Interviewer: The target is a DUF6966 domain-containing protein from Alteromonadales.

Target sequence: MFDDMLSEMIELLKKSGNEHWTNWFQIAYDFNQSGKASESYRKVLGAYGGMGSFNDVFWNLPETEFARLEYLKGEIWNYAKANV

Starting nanobody sequence: QVQLVESGGGSVQAGGSLRLSCAASGTTRPLQTGGWFRQAPGKEREGVAALSSGFGRIYYADSVKGRFTVSLDNAKNTVYLQMNSLKPEDTALYYCAAKLYFSLRVDLEGVYNYWGQGTQVTVSA

Backbone model:
């Protein structure tokens, strides 16, 4: 589910030490938990952009967790884009 | 949803060439990252070649450098693998993998959201 994927990605973001994107997706998660699904999807999609965006980050994580975060990044975008 | 269909596999003599294609359907968005993995009998699946647009991230396994070329055609939403100077050691089931977004670690299996069913490549001595 979308909220489960967000929660898992947020934990990986916390472990990576990236406070900016952790806080960003925490806001999206809080929208979802408050029944504000459209606001959640729009907040998520706002992270996906050009240079300097969520897509342009090399995560400080071991290989398996790096790959898991990148996988969740793809799945979360797919879900938000399909439902926005 | 997104489906990946490989084609172009087959049998060839050593020294020959094959071109694998992997066409994506079920999406209007261009693939940003795509690659090829292979599994020989009794071995674990390994990365062969992959690329991600945007930052020019390209990966080749040491065993294929100089012989294989991976490319991505955004207009056709298709990933290609040109395989030249084929050796019997290249015999394997070749899988296409892709994602709609950029990734800095194109060599890691775990980053890919979509996988094909595989196409057999057999190289006889």
């Amino acid at each position: 589910m979308f909220d489960d994927m967000l929660s898992e990605m947020i934990e990986l973001l916390k472990k990576s030490g990236n406070e900016h994107w952790t806080n960003w997706f925490q806001i999206a998660y809080d929208f979802n938990q408050s029944g504000k699904a459209s606001e959640s999807y729009r907040k998520v999609l706002g992270a996906y952009g050009g240079m300097g965006s969520f897509n342009d980050v090399f995560w400080n994580l071991p290989e398996t967790e790096f790959a898991r975060l990148e996988y969740l990044k793809g799945e979360i975008w797919n879900y938000a884009k399909a439902n926005v | 949803q997104v489906q990946l269909v490989e084609s172009g596999g087959g049998s060839v003599q050593a020294g020959g060439s094959l071109r694998l294609s992997c066409a994506a359907s079920g999406t209007t968005r261009p693939l940003q990252t795509g690659g090829w993995f292979r599994q020989a009998p009794g071995k674990e699946r390994e990365g062969v070649a992959a690329l991600s647009s945007g930052f020019g991230r390209i990966y080749y396994a040491d065993s294929v450098k100089g012989r294989f070329t991976v490319s991505l055609d955004n207009a056709k939403n298709t990933v290609y693998l040109q395989m030249n100077s084929l050796k019997p050691e290249d015999t394997a089931l070749y899988y296409c993998a892709a994602k709609l977004y950029f990734s800095l670690r194109v060599d890691l299996e775990g980053v890919y959201n979509y996988w094909g069913q595989g196409t057999q490549v057999t190289v006889s001595a």

Designer: Every structure and change in binding here is a computer prediction, not a measurement.

Interviewer: Does G110S in the binder weaken the interaction?

Designer: Yes, it is predicted to weaken it. Numbering sequentially along each chain, G110 sits in the nanobody's CDR3 loop, where it only grazes the target's A67 and Y71. With serine, the model cannot place the binder reliably. Glycine may be providing clearance or an unusual backbone bend. The starting design remains the parent sequence, the best so far, on which the next swap is made.

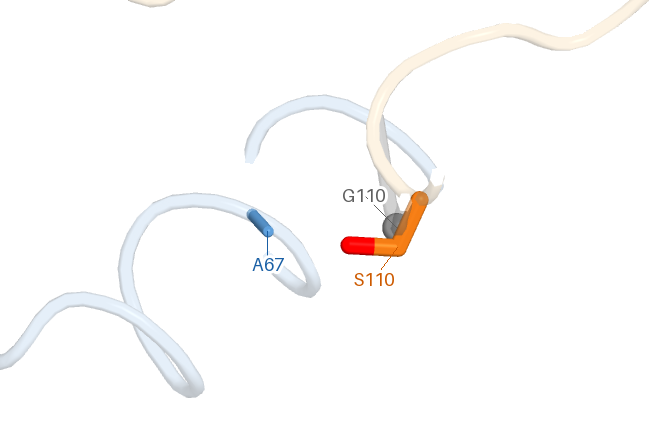
G110S beside the target's A67, with the old side chain gray, the new one orange and target residues blue. In every panel, a dashed line is a polar contact in that particular model; the text follows the consensus of the predictions, so the two can differ.

Interviewer: After R105D, does binding go down?

Designer: Yes, predicted binding goes down sharply. The binder's R105, also in CDR3, rests against the target's F58, E63 and F66 and forms a salt bridge with E63. The variant has no dependable pose, but aspartate is short and negative, so it probably gives up the packing and brings a like charge toward E63. Arginine stays.

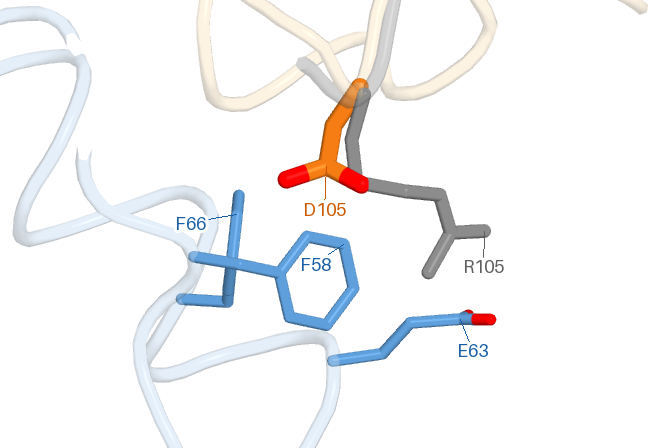
R105D laid onto the parent's pose, with the target's F58, E63 and F66.

Interviewer: Any binding penalty from S103Y?

Designer: Yes, a large predicted penalty. S103 in CDR3 hydrogen bonds to the target's E70, and with tyrosine the binder's placement becomes uncertain. Tyrosine also has a hydroxyl, but carries it at the far end of a ring, which likely overshoots E70 and crowds that helix. Serine is kept.

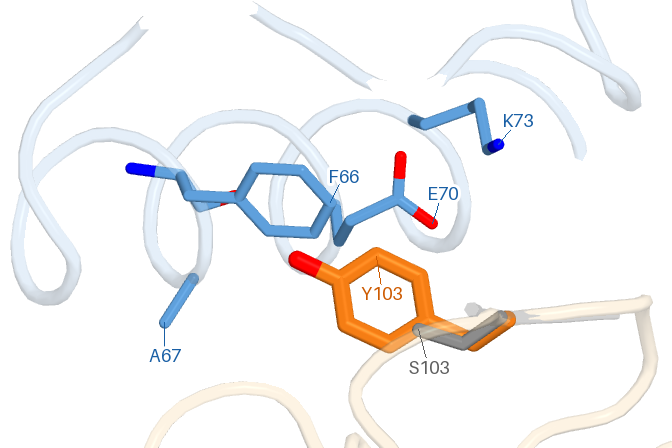
S103Y overlaid on the parent's pose, near the target's F66, A67, E70 and K73.

Interviewer: With R105W, does the binder hold the target more or less tightly?

Designer: Less tightly, the model suggests, and it offers no trustworthy pose. Tryptophan could in principle pack against the target's F58 and F66, but it cannot replace arginine's salt bridge to E63. Aromatic bulk seems insufficient here, and the parent sequence stands.

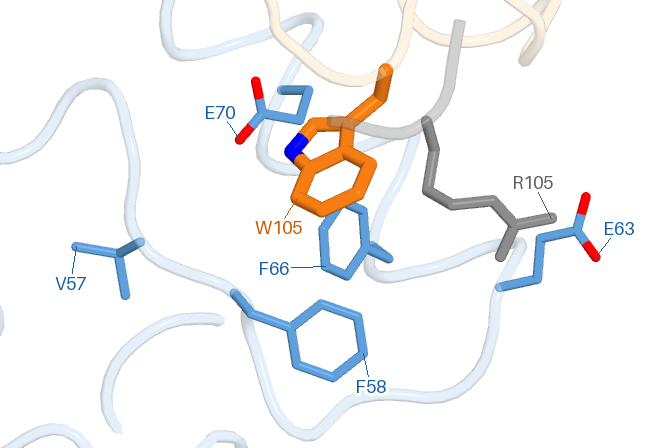
R105W among the target's V57, F58, E63, F66 and E70.

Interviewer: What happens to binding if we go with R105M?

Designer: Predicted binding gets weaker, again without a settled pose. Methionine resembles arginine's long, flexible stem but lacks its charged tip. That suggests the pairing with the target's E63 matters in addition to the packing, so R105 remains.

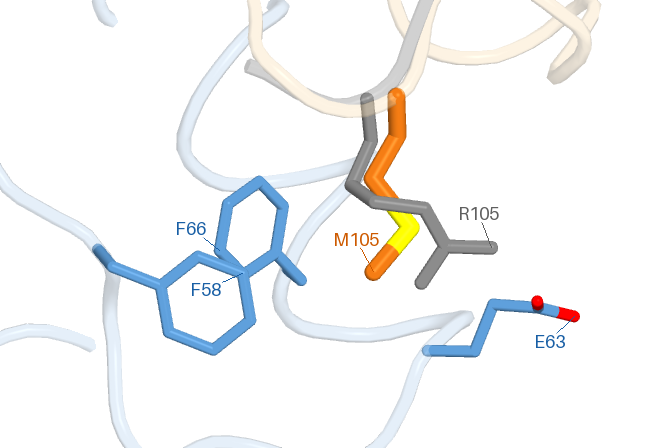
R105M with the target's F58, E63 and F66.

Interviewer: Does Y101W weaken the interaction?

Designer: No, the modelled interaction tightens greatly. Y101 in CDR3 lies against the target's Y48, N55 and W77. Tryptophan keeps all three and also reaches G49, so its broader ring probably covers this patch more fully.

Elsewhere, the binder's T28 in CDR1 comes to rest on W77, and its R29 no longer sits near the like charge of the target's K81, while R105 loses contact with F58. Those shifts may contribute too. The W101 variant becomes the parent sequence.

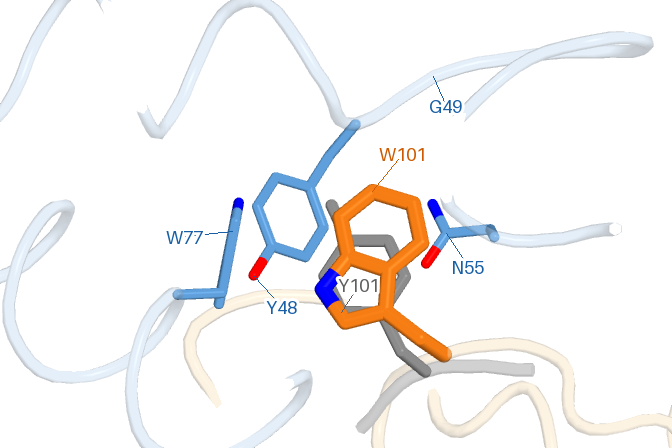
Y101W with the target's Y48, G49, N55 and W77.

Interviewer: Does binding drop after G110F?

Designer: Yes, it is predicted to drop steeply. Glycine's light touch on the target's A67 and Y71 gives way to a complex the model cannot resolve with confidence. A phenyl ring may simply have no room so close to the target's helix. Glycine is retained.

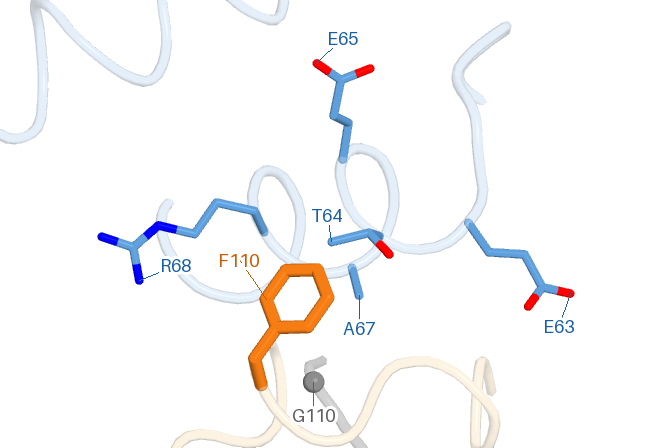
G110F laid onto the parent's pose, near the target's E63, T64, E65, A67 and R68.

Interviewer: Is there a binding cost to G110I?

Designer: Yes, a heavy computed cost, with no reliable placement. Isoleucine branches right next to the backbone, which both adds bulk near the target's A67 and restricts the loop. Either could explain the loss, and the swap is dropped.

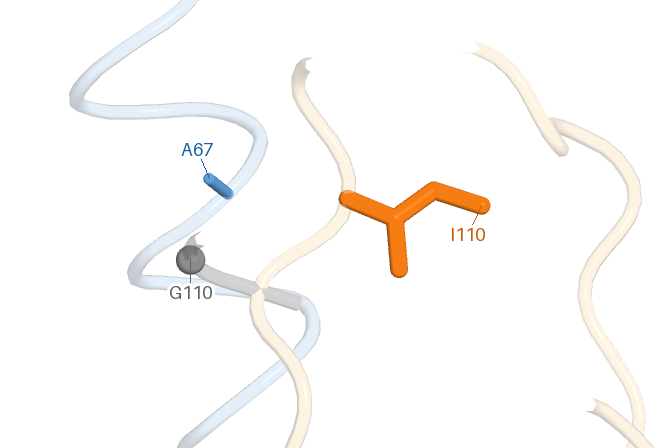
G110I superimposed on the parent's pose, beside the target's A67.

Interviewer: After V111K, is the grip tighter or looser?

Designer: Much looser, by the prediction. V111 in CDR3 nestles against the target's A67 and E70. Lysine might look like a partner for that glutamate, yet the variant has no convincing pose. I infer that a compact nonpolar group fits here, while a long charged one is hard to accommodate. Valine stays.

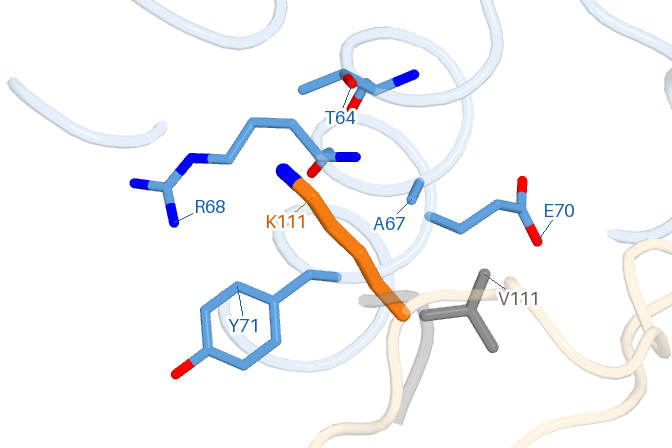
V111K laid onto the parent's pose, with the target's T64, A67, R68, E70 and Y71.

Interviewer: What does G110P do to binding?

Designer: Binding is expected to get much weaker. This variant does have a pose: proline packs against the target's A67, where glycine only brushed A67 and Y71, and the binder's T28 loses contact with W77. Those contacts hardly explain so large a fall. Proline locks the backbone, which fits the idea that the loop needs glycine's freedom or small size. The parent sequence is unchanged.

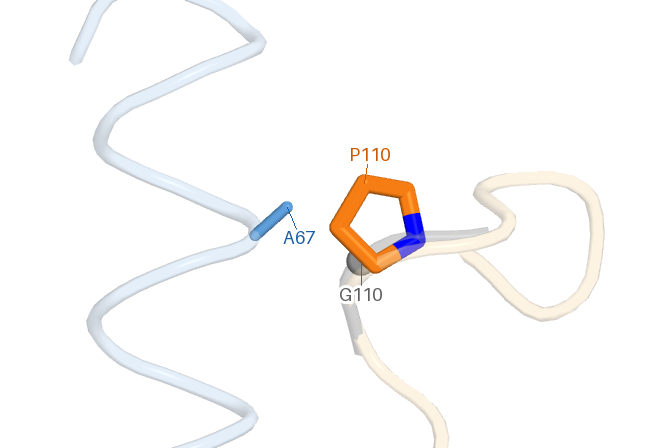
G110P next to the target's A67.

Interviewer: Does R105V weaken the interaction?

Designer: Yes, severely, according to the model, which leaves the pose uncertain. In the current parent sequence, R105 packs against the target's E63 and F66 and keeps its salt bridge to E63. Valine has neither the reach nor the charge. Together with aspartate, tryptophan and methionine, it suggests that both matter, so arginine is kept.

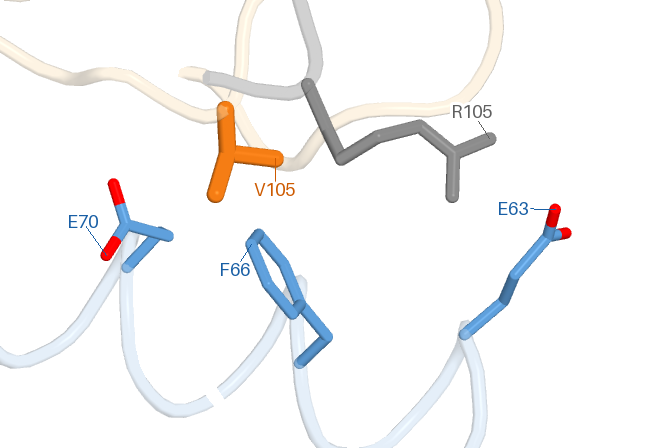
R105V overlaid on the parent's pose, with the target's E63, F66 and E70.

Interviewer: Is binding going down with L104F?

Designer: No, predicted binding goes up instead. L104 in CDR3 touches only the target's F58, whereas phenylalanine spreads across D56, V57 and F58. The binder's K99 also gains packing against E70, and R105 regains F58. A flat ring seems to suit this target loop better than leucine does. F104 joins W101 in the parent sequence.

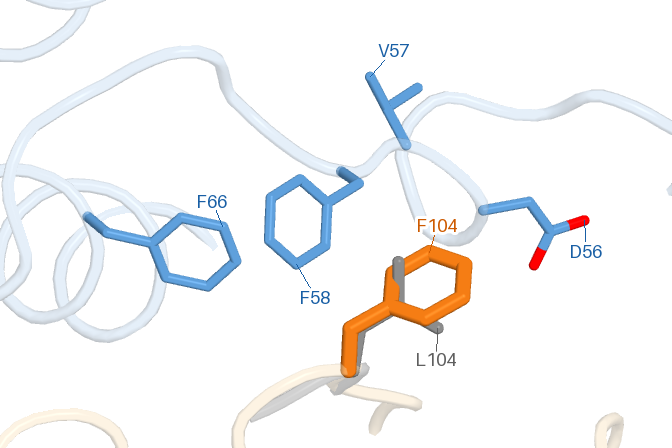
L104F with the target's D56, V57, F58 and F66.

Interviewer: Any penalty from V111F?

Designer: Yes, a large one in the prediction. Valine fits against the target's A67 and E70, but phenylalanine leaves the model without a credible arrangement. Since both this ring and a lysine fare badly, limited space is a likelier explanation than charge alone. V111 remains.

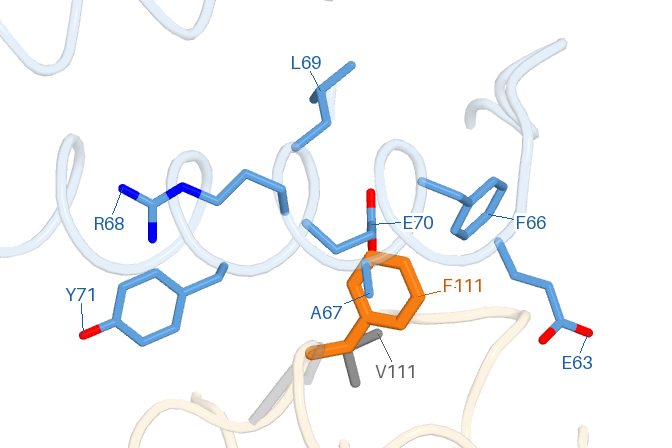
V111F laid onto the parent's pose, along the target's E63, F66, A67, R68, L69, E70 and Y71.

Interviewer: After F104W, does the binder hold on more or less firmly?

Designer: More firmly, the model indicates. Phenylalanine packs against the target's D56, V57 and F58. Tryptophan keeps the F58 packing and trades the rest for a hydrogen bond to the backbone of D56. Its ring NH is a donor that phenylalanine lacks, which plausibly accounts for the gain. The binder's W101 also picks up its G49 contact again. W104 goes into the parent sequence.

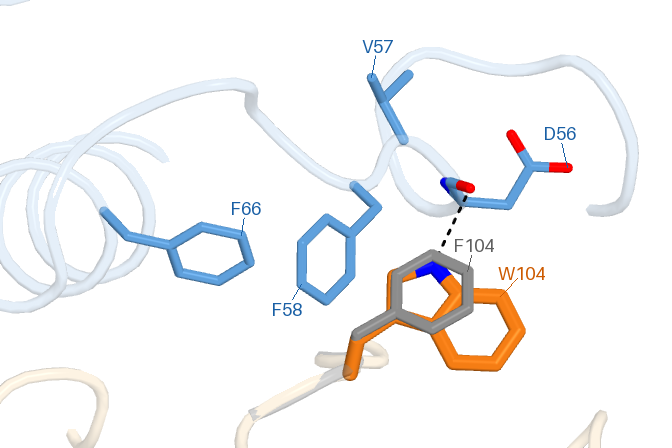
F104W with the target's D56, V57, F58 and F66.

Interviewer: What happens if we go with W101Y?

Designer: Computed binding gets weaker. The restored tyrosine still lies against the target's Y48, N55 and W77, and even hydrogen bonds to W77. But it misses G49, and the binder's T28 comes away from W77. The wider coverage of tryptophan seems to be worth more than that hydrogen bond, so W101 stays.

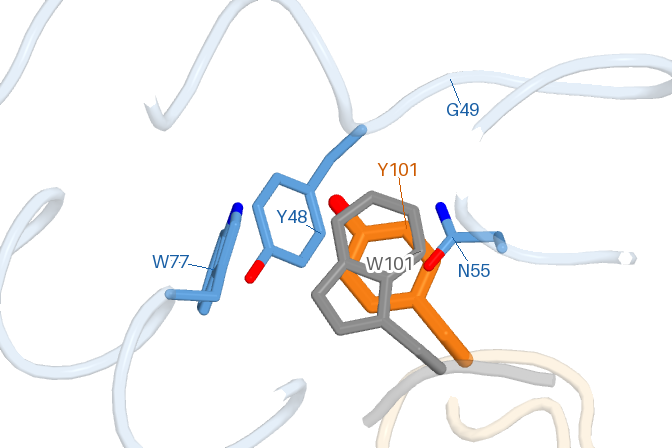
W101Y with the target's Y48, G49, N55 and W77.

Interviewer: Does W104V weaken the interaction?

Designer: Yes, the predicted interaction weakens greatly. Valine touches the target's V57, F58 and F66 but cannot make tryptophan's hydrogen bond to the D56 backbone. The binder's F55 in CDR2 gains contacts with the target's G50 and N55, and its F102 with N55, while T28 loses W77 and K99 loses its packing on E70. The new contacts apparently cannot make up for a large ring and its hydrogen bond. Tryptophan is kept.

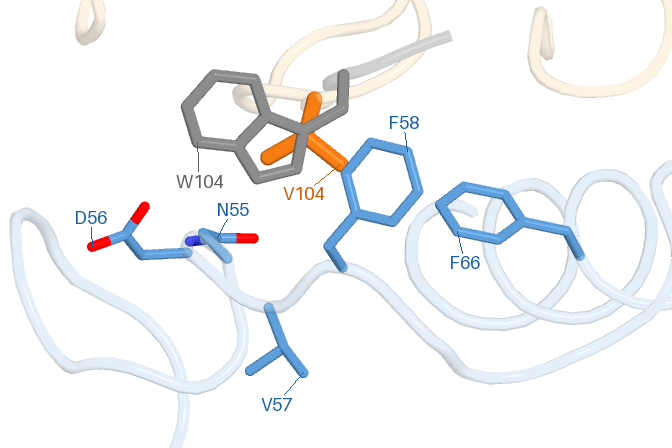
W104V with the target's N55, D56, V57, F58 and F66.

Interviewer: Which design comes out best overall?

Designer: The one carrying Y101W and L104W, the latter reached through phenylalanine. It is predicted to bind far better than the starting design, with a confidently modelled interface.

Final sequence: QVQLVESGGGSVQAGGSLRLSCAASGTTRPLQTGGWFRQAPGKEREGVAALSSGFGRIYYADSVKGRFTVSLDNAKNTVYLQMNSLKPEDTALYYCAAKLWFSWRVDLEGVYNYWGQGTQVTVSA

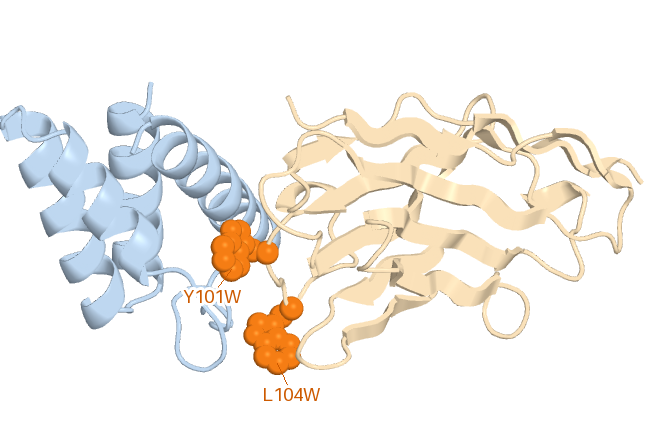
The whole final complex, with the target pale blue, the binder pale orange and the side chains that differ from the start as orange spheres.

Interviewer: What does this target want from a binder?

Designer: The predictions favor an interface carried mainly by CDR3, with broad aromatic rings at two positions. Binder position 101 does best with tryptophan, covering the target's Y48, G49, N55 and W77. At 104, tryptophan outdoes phenylalanine, which outdoes leucine, apparently because it both packs on F58 and bonds to the D56 backbone.

Along the target's helix, the preferences are for the starting residues: a long, positive arginine at 105 for E63, a small serine at 103 for E70, a compact valine at 111 against A67 and E70, and glycine at 110.

Other binder residues support these in the model, though no round tests them. K99, F102, N113 and Y114 hydrogen bond along the target's stretch from E70 to N78, and L108 rests on E63 and A67. T28, R29 and L100 gather on W77, while F55 meets the target's M51 and D56.

The predictions argue against adding bulk at 103, 110 or 111, stiffening the loop at 110, removing or reversing the charge at 105, and shrinking the rings at 101 and 104.